# Interface edits in a nanobody against a TetR/AcrR family regulator

The target was a TetR/AcrR family transcriptional regulator C-terminal ligand-binding domain-containing protein from Actinomycetes.

Target sequence: MAAYRRLATTAPLPDTGTLRGDVLELLRGANRHWSSPLGAILRELLSAAGGATDFLAQLQDRSGEAAAAPWLTVLGRAVARGEVAPEALHPRVATVAVVLLRNEFVVRGVPTAPDDVLVEITDEVYLPLVRSRGTAPG

Starting nanobody, numbered sequentially along the chain: QVQLVESGGALVQPGGSLRLSCAASGFLIRNAVVRWYRQAPGKEREWVAGMLVPLDIISYEDSVKGRFTISRDDARNTVYLQMNSLKPEDTAVYYCNVGLGREYWGQGTQVTVSS

This is the structural model for those sequences.
């Protein structure tokens, strides 16, 4: 737990200048972590736990890529740039992209998600959702 | 009523520094999104720096990263833009902008970087 948390929190947050770029880099980072040997072990632990409990939720929350804080930071930078409205800063909205990626690994059982799936999540789901959350700057 | 008053614009030589201020009244900046924009002659207004104040999240346009610093003083209800290593291309009118349900703008302050 502590070793996993430390590993997940040492990756620098992306700062590409756009929300799209930052979201893609967060998803690529999460994809690498969940595709790694450590990620495979954690998925096996989730499977063996049989749908238990706060332990499973803690593991997923503390992966670093699934944690809300990196997503709120990236989205908050987009708000600071005027790219999206502050109303996009809802925890469910901020993290929906990584939840969809987790579904690829946990439900669909992929060993890694293809990059075009990350692009699809970003362009077809995440960006339209966050951009709809408020009034565009006039 | 909401008012934003920018100050600190001046003529400086390349490599010089300036500190812009944006004094706010009629609302508390700690609850707002504050931004600096600039507009050079004949160009569109462009975003320079912004702060989502409640969460202390700051972002900068690439060309000013490492040279400009946005900060705030909640007691004075004022936002600052420290501009270091100024270049001729930084010449513009600088505007303070606040998002608080709607957008509010200051009058602008002229920064000129010329030898």
């Amino acid at each position: 737990m502590a070793a996993y948390r430390r590993l997940a929190t040492t990756a620098p947050l992306p700062d590409t200048g756009t929300l799209r770029g930052d979201v893609l880099e967060l998803l690529r980072g999460a994809n690498r972590h969940w595709s790694s040997p450590l990620g495979a072990i954690l998925r096996e632990l989730l499977s063996a736990a049989g749908g238990a409990t706060d332990f499973l939720a803690q593991l997923q929350d503390r992966s670093g890529e699934a944690a809300a804080a990196p997503w709120l930071t990236v989205l908050g930078r987009a708000v600071a740039r005027g790219e999206v409205a502050p109303e996009a800063l809802h925890p469910r909205v901020a993290t929906v992209a990584v939840v969809l990626l987790r579904n690829e690994f946990v439900v669909r059982g992929v060993p890694t998600a293809p990059d075009d799936v990350l692009v699809e999540i970003t362009d077809e789901v995440y960006l339209p959702l966050v951009r709809s959350r408020g009034t565009a700057p006039g | 009523q909401v008012q934003l008053v920018e100050s600190g614009g001046a003529l400086v030589q390349p490599g010089g520094s300036l500190r812009l201020s944006c004094a706010a009244s009629g609302f508390l900046i700690r609850n707002a999104v504050v931004r600096w924009y600039r507009q050079a002659p004949g160009k569109e207004r462009e975003w320079v720096a912004g702060m989502l104040v409640p969460l202390d999240i700051i972002s900068y346009e690439d060309s000013v990263k490492g040279r400009f610093t946005i900060s705030r003083d909640d007691a004075r209800n004022t936002v600052y833009l420290q501009m270091n290593s100024l270049k001729p291309e930084d010449t513009a009118v600088y505007y303070c902008n606040v998002g608080l349900g709607r957008e509010y703008w200051g009058q602008g302050t002229q920064v000129t970087v010329s030898s």

All structures and binding effects described here came from computation rather than experiment.

## R35K/G50R/I58L/E103V

The candidate carrying R35K/G50R/I58L/E103V was predicted to underperform the starting design. Binder R35, in CDR1, had hydrogen-bonded to the backbone of target V79 and A80 and rested against G82. In CDR2, G50 and I58 had grazed target A80 and R77, respectively, while E103 in CDR3 had no stable contact. The candidate could not be placed reliably, and no single edit could be blamed.

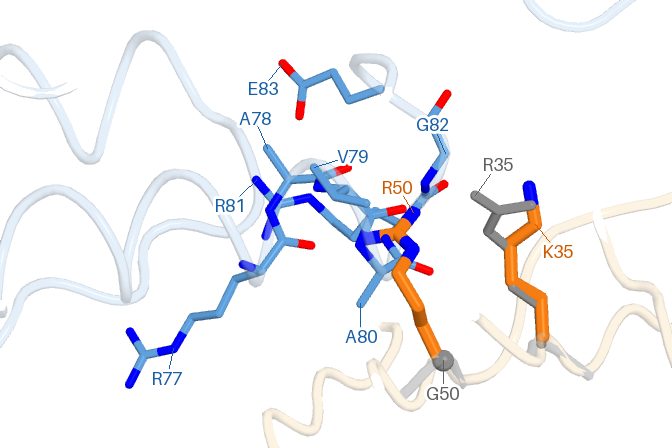
R35K and G50R overlaid on the earlier pose near target R77 to E83, with old side chains gray, new ones orange and target residues blue. In every panel, a dashed line is a polar contact in that particular model; the text goes by what most predictions agree on, which may be fewer bonds.

## R35D

For R35D, the prediction was reduced binding. No dependable binding geometry emerged. Aspartate is short and cannot donate hydrogen bonds through its charged side chain, so it probably lost arginine's links to target V79 and A80.

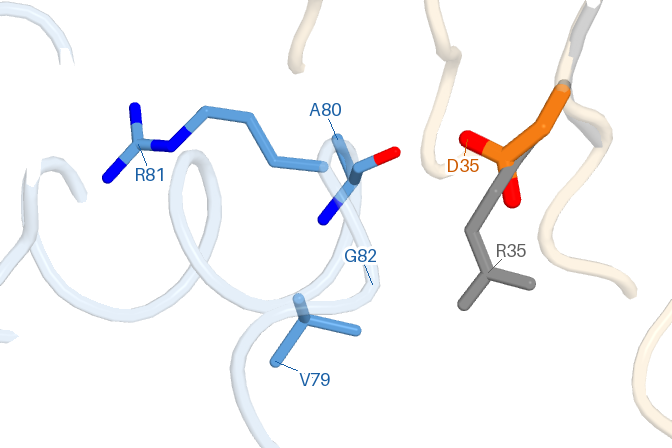
R35D overlaid on the earlier pose beside target V79 to G82.

## L52Q

Introduced into CDR2, L52Q was a predicted setback for binding. Leucine had made a hydrophobic contact with target L89. The polar amide may have served less well in this sequence context, although its position remained uncertain.

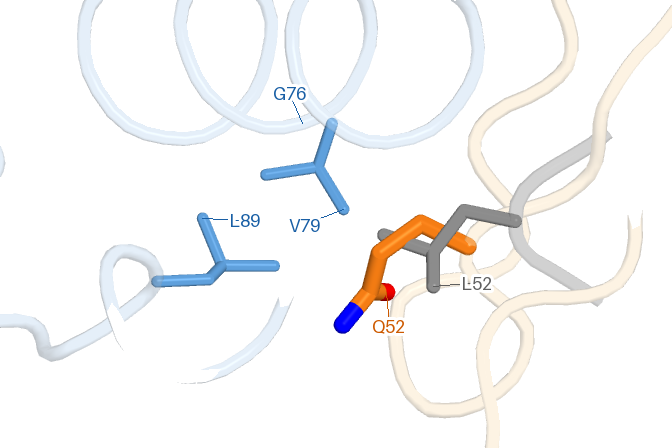
L52Q with target G76, V79 and L89.

## G50L

G50L was expected to bind more loosely than the running best. Glycine had only brushed target A80, and the leucine candidate had no clear placement. There may have been little room for a side chain.

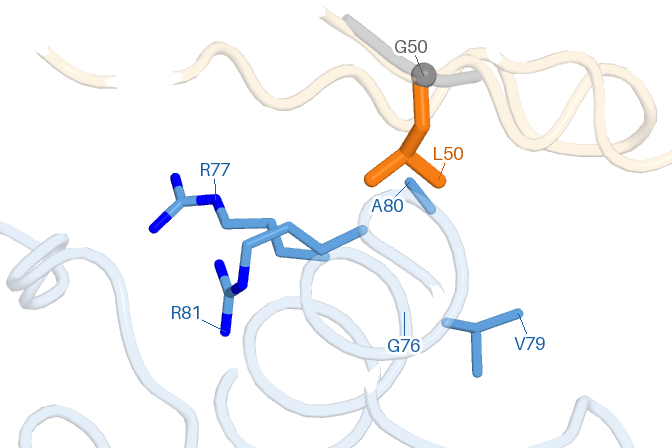
G50L superimposed on the earlier pose near target V79, A80 and R81.

## I58Y

The binder carrying I58Y fell below the running best in predicted binding. Its orientation was uncertain, and isoleucine's marginal contact with target R77 did not explain the loss.

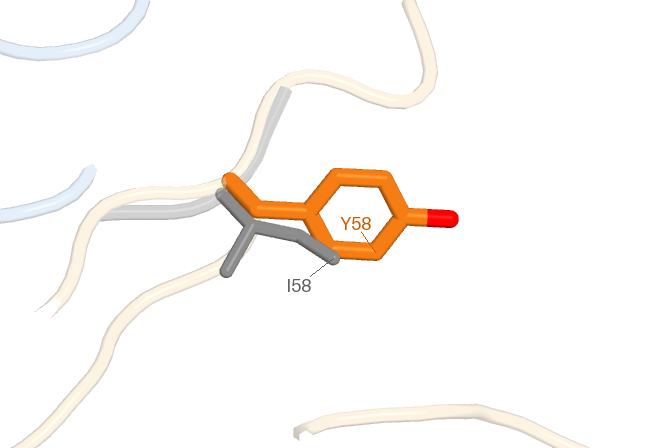
I58Y, with no target residue close enough to draw.

## V33Y

The computed effect of V33Y was weaker binding. This CDR1 valine had packed against target V79. The much larger tyrosine may have crowded that contact, though no reliable complex was available to confirm it.

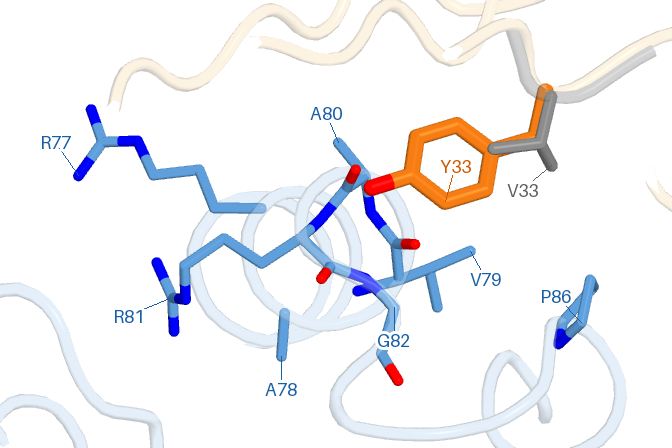
V33Y overlaid on the earlier pose near target V79, A80 and P86.

## V33K/G50V/M51Y/I57L

Introduced together, V33K/G50V/M51Y/I57L set predicted binding back. Binder V33 had rested on target V79, and binder I57 on target G76 and R77, while G50 and M51 had skimmed target A80. Added charge and bulk may have disturbed this fit, but the new contacts were unresolved.

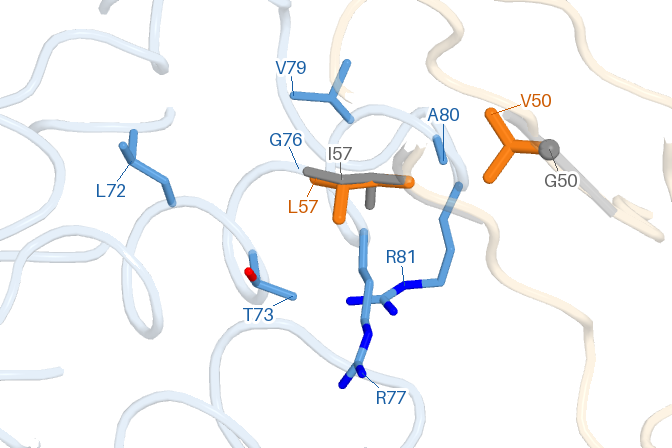
I57L and G50V superimposed on the earlier pose near target G76, R77 and A80.

## V33L/R35M/G50T/S59N

V33L/R35M/G50T/S59N was modelled as probably looser than the running best, without a settled orientation. Methionine could not reproduce the hydrogen bonds of binder R35. The other edits altered residues touching target V79, A80 and R77, so the cause was not isolated.

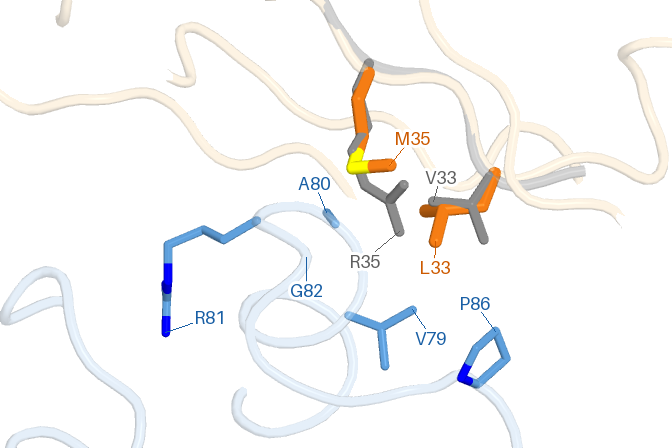
V33L and R35M overlaid on the earlier pose near target V79, A80 and P86.

## R35Y

The R35Y candidate was predicted to bind less well than the running best, and its contacts could not be assigned. Tyrosine can donate a hydrogen bond, but one hydroxyl on a rigid ring was probably a poor substitute for a guanidinium group engaging both target V79 and A80.

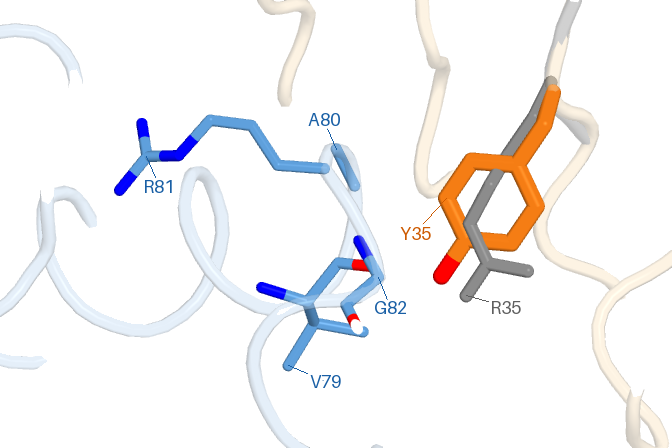
R35Y superimposed on the earlier pose beside target V79 to G82.

## L52D

For L52D, the calculation indicated reduced binding and gave no trustworthy arrangement. Aspartate carries its charge close to the backbone and probably offered too little nonpolar surface to replace leucine against target L89.

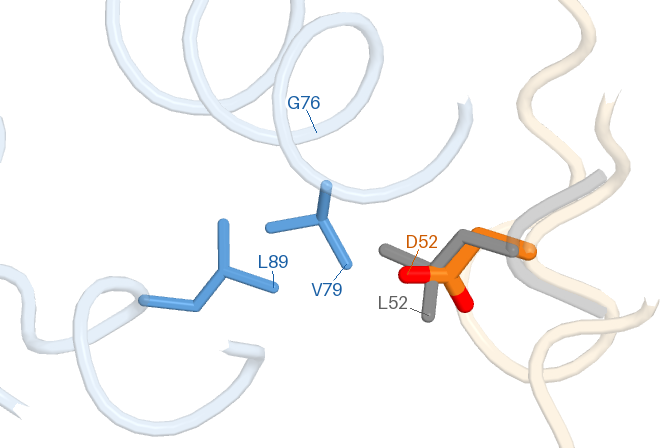
L52D overlaid on the earlier pose near target G76, V79 and L89.

## R35P

Placed in CDR1, R35P was a step back for predicted binding. Proline removed the group that had bonded to target V79 and A80 and may also have distorted the binder's backbone. The resulting interface was undefined.

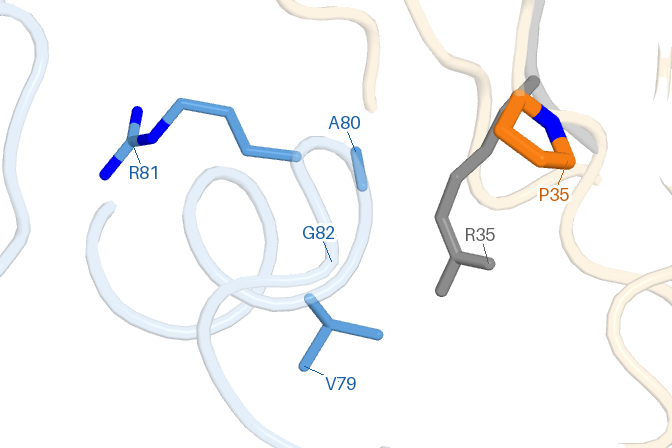
R35P superimposed on the earlier pose beside target V79 to G82.

## V33F/R35L/G50E/L52I

V33F/R35L/G50E/L52I was expected to loosen binding. It changed the binder residues facing target V79, A80, G82 and L89, and no convincing complex formed. Loss of the R35 hydrogen bonds was one plausible contributor.

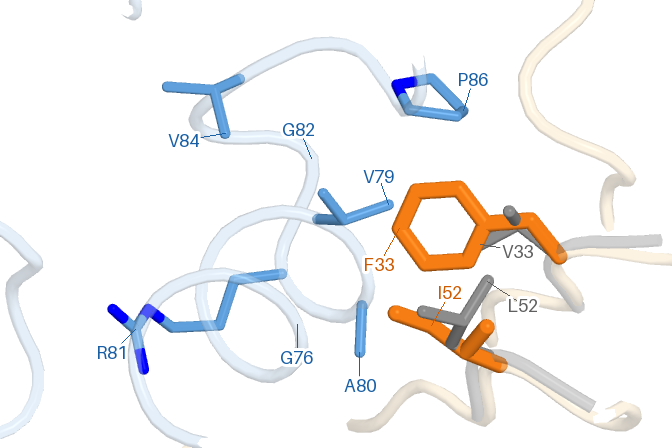
V33F and L52I overlaid on the earlier pose near target G76, V79 and P86.

## P54K

The binder carrying P54K was predicted to outperform the starting design and became the running best. Neither residue at this CDR2 position touched the target consistently, so direct contacts did not explain the gain. A change in loop flexibility or surface charge may have helped.

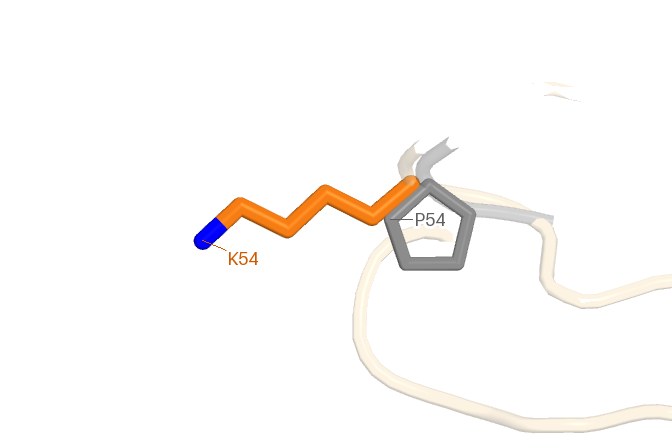
P54K, with no target residue close enough to draw.

## V33F/M51F/I58V/S59D

For V33F/M51F/I58V/S59D, added on top of P54K, the prediction was a large loss of binding. Binder V33 and S59 had packed against target V79 and R77, respectively, whereas M51 and I58 had been peripheral. The two aromatic rings may have been hard to accommodate, but the geometry was uncertain and the edits' effects inseparable.

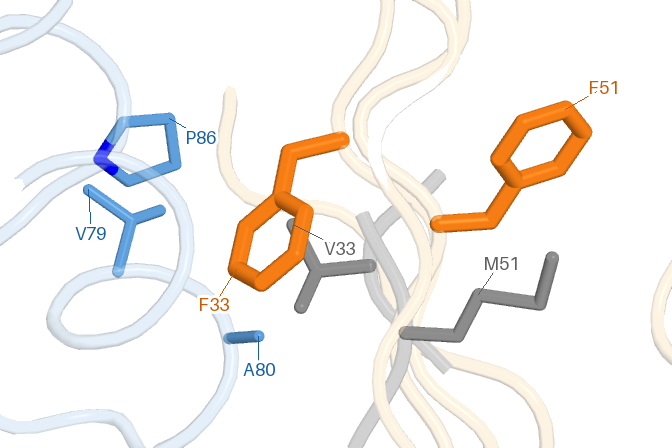
V33F and M51F with target V79, A80 and P86.

## I57L

Introduced alone, I57L was a major setback for predicted binding. This CDR2 isoleucine had lain against the target helix at G76 and R77, and the leucine candidate could not be positioned reliably. Because the two side chains differ only in branching, the result suggested that shape mattered where the target's glycine left the helix surface exposed.

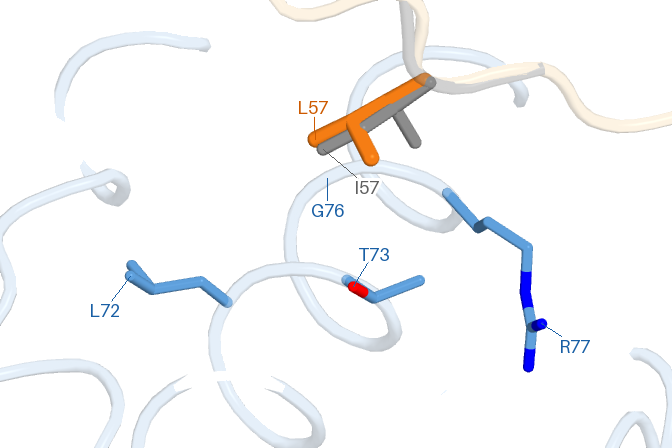
I57L overlaid on the earlier pose near target L72, T73, G76 and R77.

## R35H

R35H was modelled as far looser than the running best, with no well-defined placement. Histidine is shorter than arginine and mostly neutral, so it probably could not maintain the bonds to the backbone of target V79 and A80.

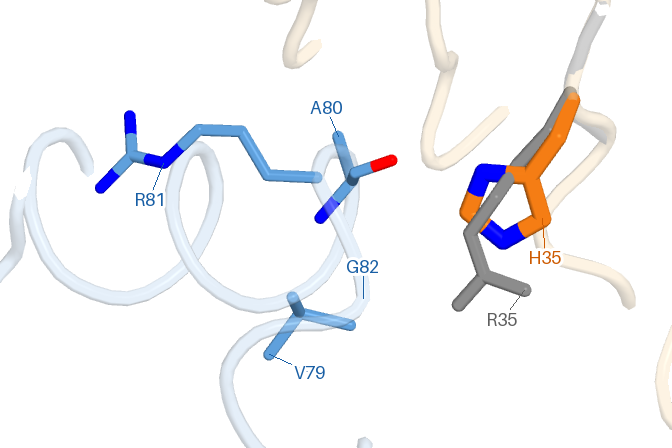
R35H superimposed on the earlier pose beside target V79 to G82.

## G99E

The G99E candidate surpassed the running best in predicted binding, and the edit was carried forward with P54K. The CDR3 glycine had made no lasting contact, whereas glutamate packed against target P86. Binder W47, in the framework, also regained packing against target A80. As proline has no charge to pair with, the benefit probably came from added contact surface.

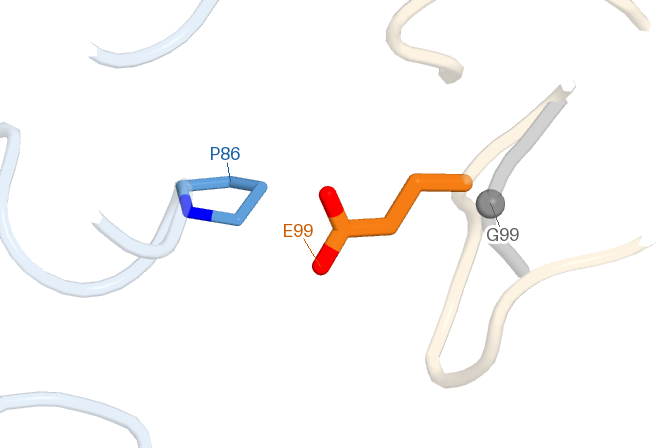
G99E with target P86.

## N31K/L52E/V53S/I58T

For N31K/L52E/V53S/I58T, the prediction was enhanced binding, and all four edits were kept. Binder E52 packed against target L89 as leucine had, T58 still only grazed target R77, and positions 31 and 53 remained without stable contacts. These contacts did not account for the gain. Glutamate's extra methylene might preserve packing better than aspartate, but the similarly sized glutamine had fared poorly, so the accompanying or earlier edits may have mattered.

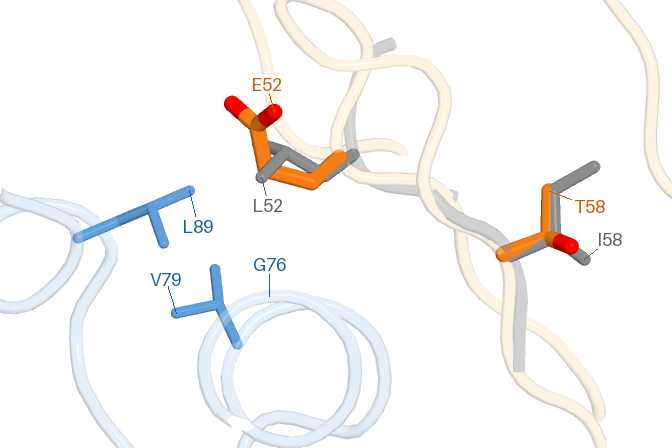
L52E and I58T with target G76, V79 and L89.

## The resulting design

The overall best design carried N31K/L52E/V53S/P54K/I58T/G99E. It was predicted to bind far better than the starting nanobody, with moderate confidence in the modelled interface.

Final sequence: QVQLVESGGALVQPGGSLRLSCAASGFLIRKAVVRWYRQAPGKEREWVAGMESKLDITSYEDSVKGRFTISRDDARNTVYLQMNSLKPEDTAVYYCNVELGREYWGQGTQVTVSS

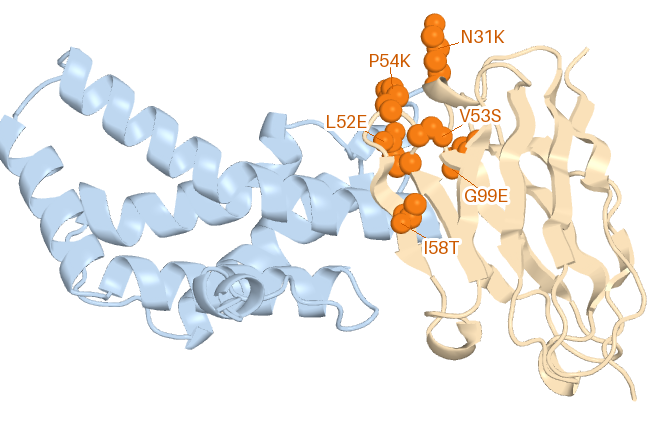
The whole final complex, with the target pale blue, the binder pale orange and the side chains that differ from the start as orange spheres.

## What the predictions favored

The predictions favored preserving the contacts along the target helix from G76 to R81. Binder R35 hydrogen-bonded to the backbone of target V79 and A80, and every candidate that replaced it fared worse, consistent with a need for a long, positive donor near the helix end. Position 57 favored isoleucine against target G76 and R77, even over leucine. Compact valine at position 33 fitted against target V79 and P86, and glycine remained the preferred residue at position 50.

Several contacts came from binder residues that were never varied. W47 hydrogen-bonded to the backbone of target A80 and lay against A80 and R81, K65 formed a salt bridge with target D15, and L55 met target L89. Binder S59, against target R77, was changed only in combination, so its requirements remained unclear.

The predicted gains came around this core, from lysine at position 54, glutamate at position 99 reaching target P86, and a combined change in which E52 maintained packing against target L89. The predictions argued against replacing R35, reshaping I57, adding bulk at positions 33, 50 or 58, or assuming that any polar residue would serve at position 52.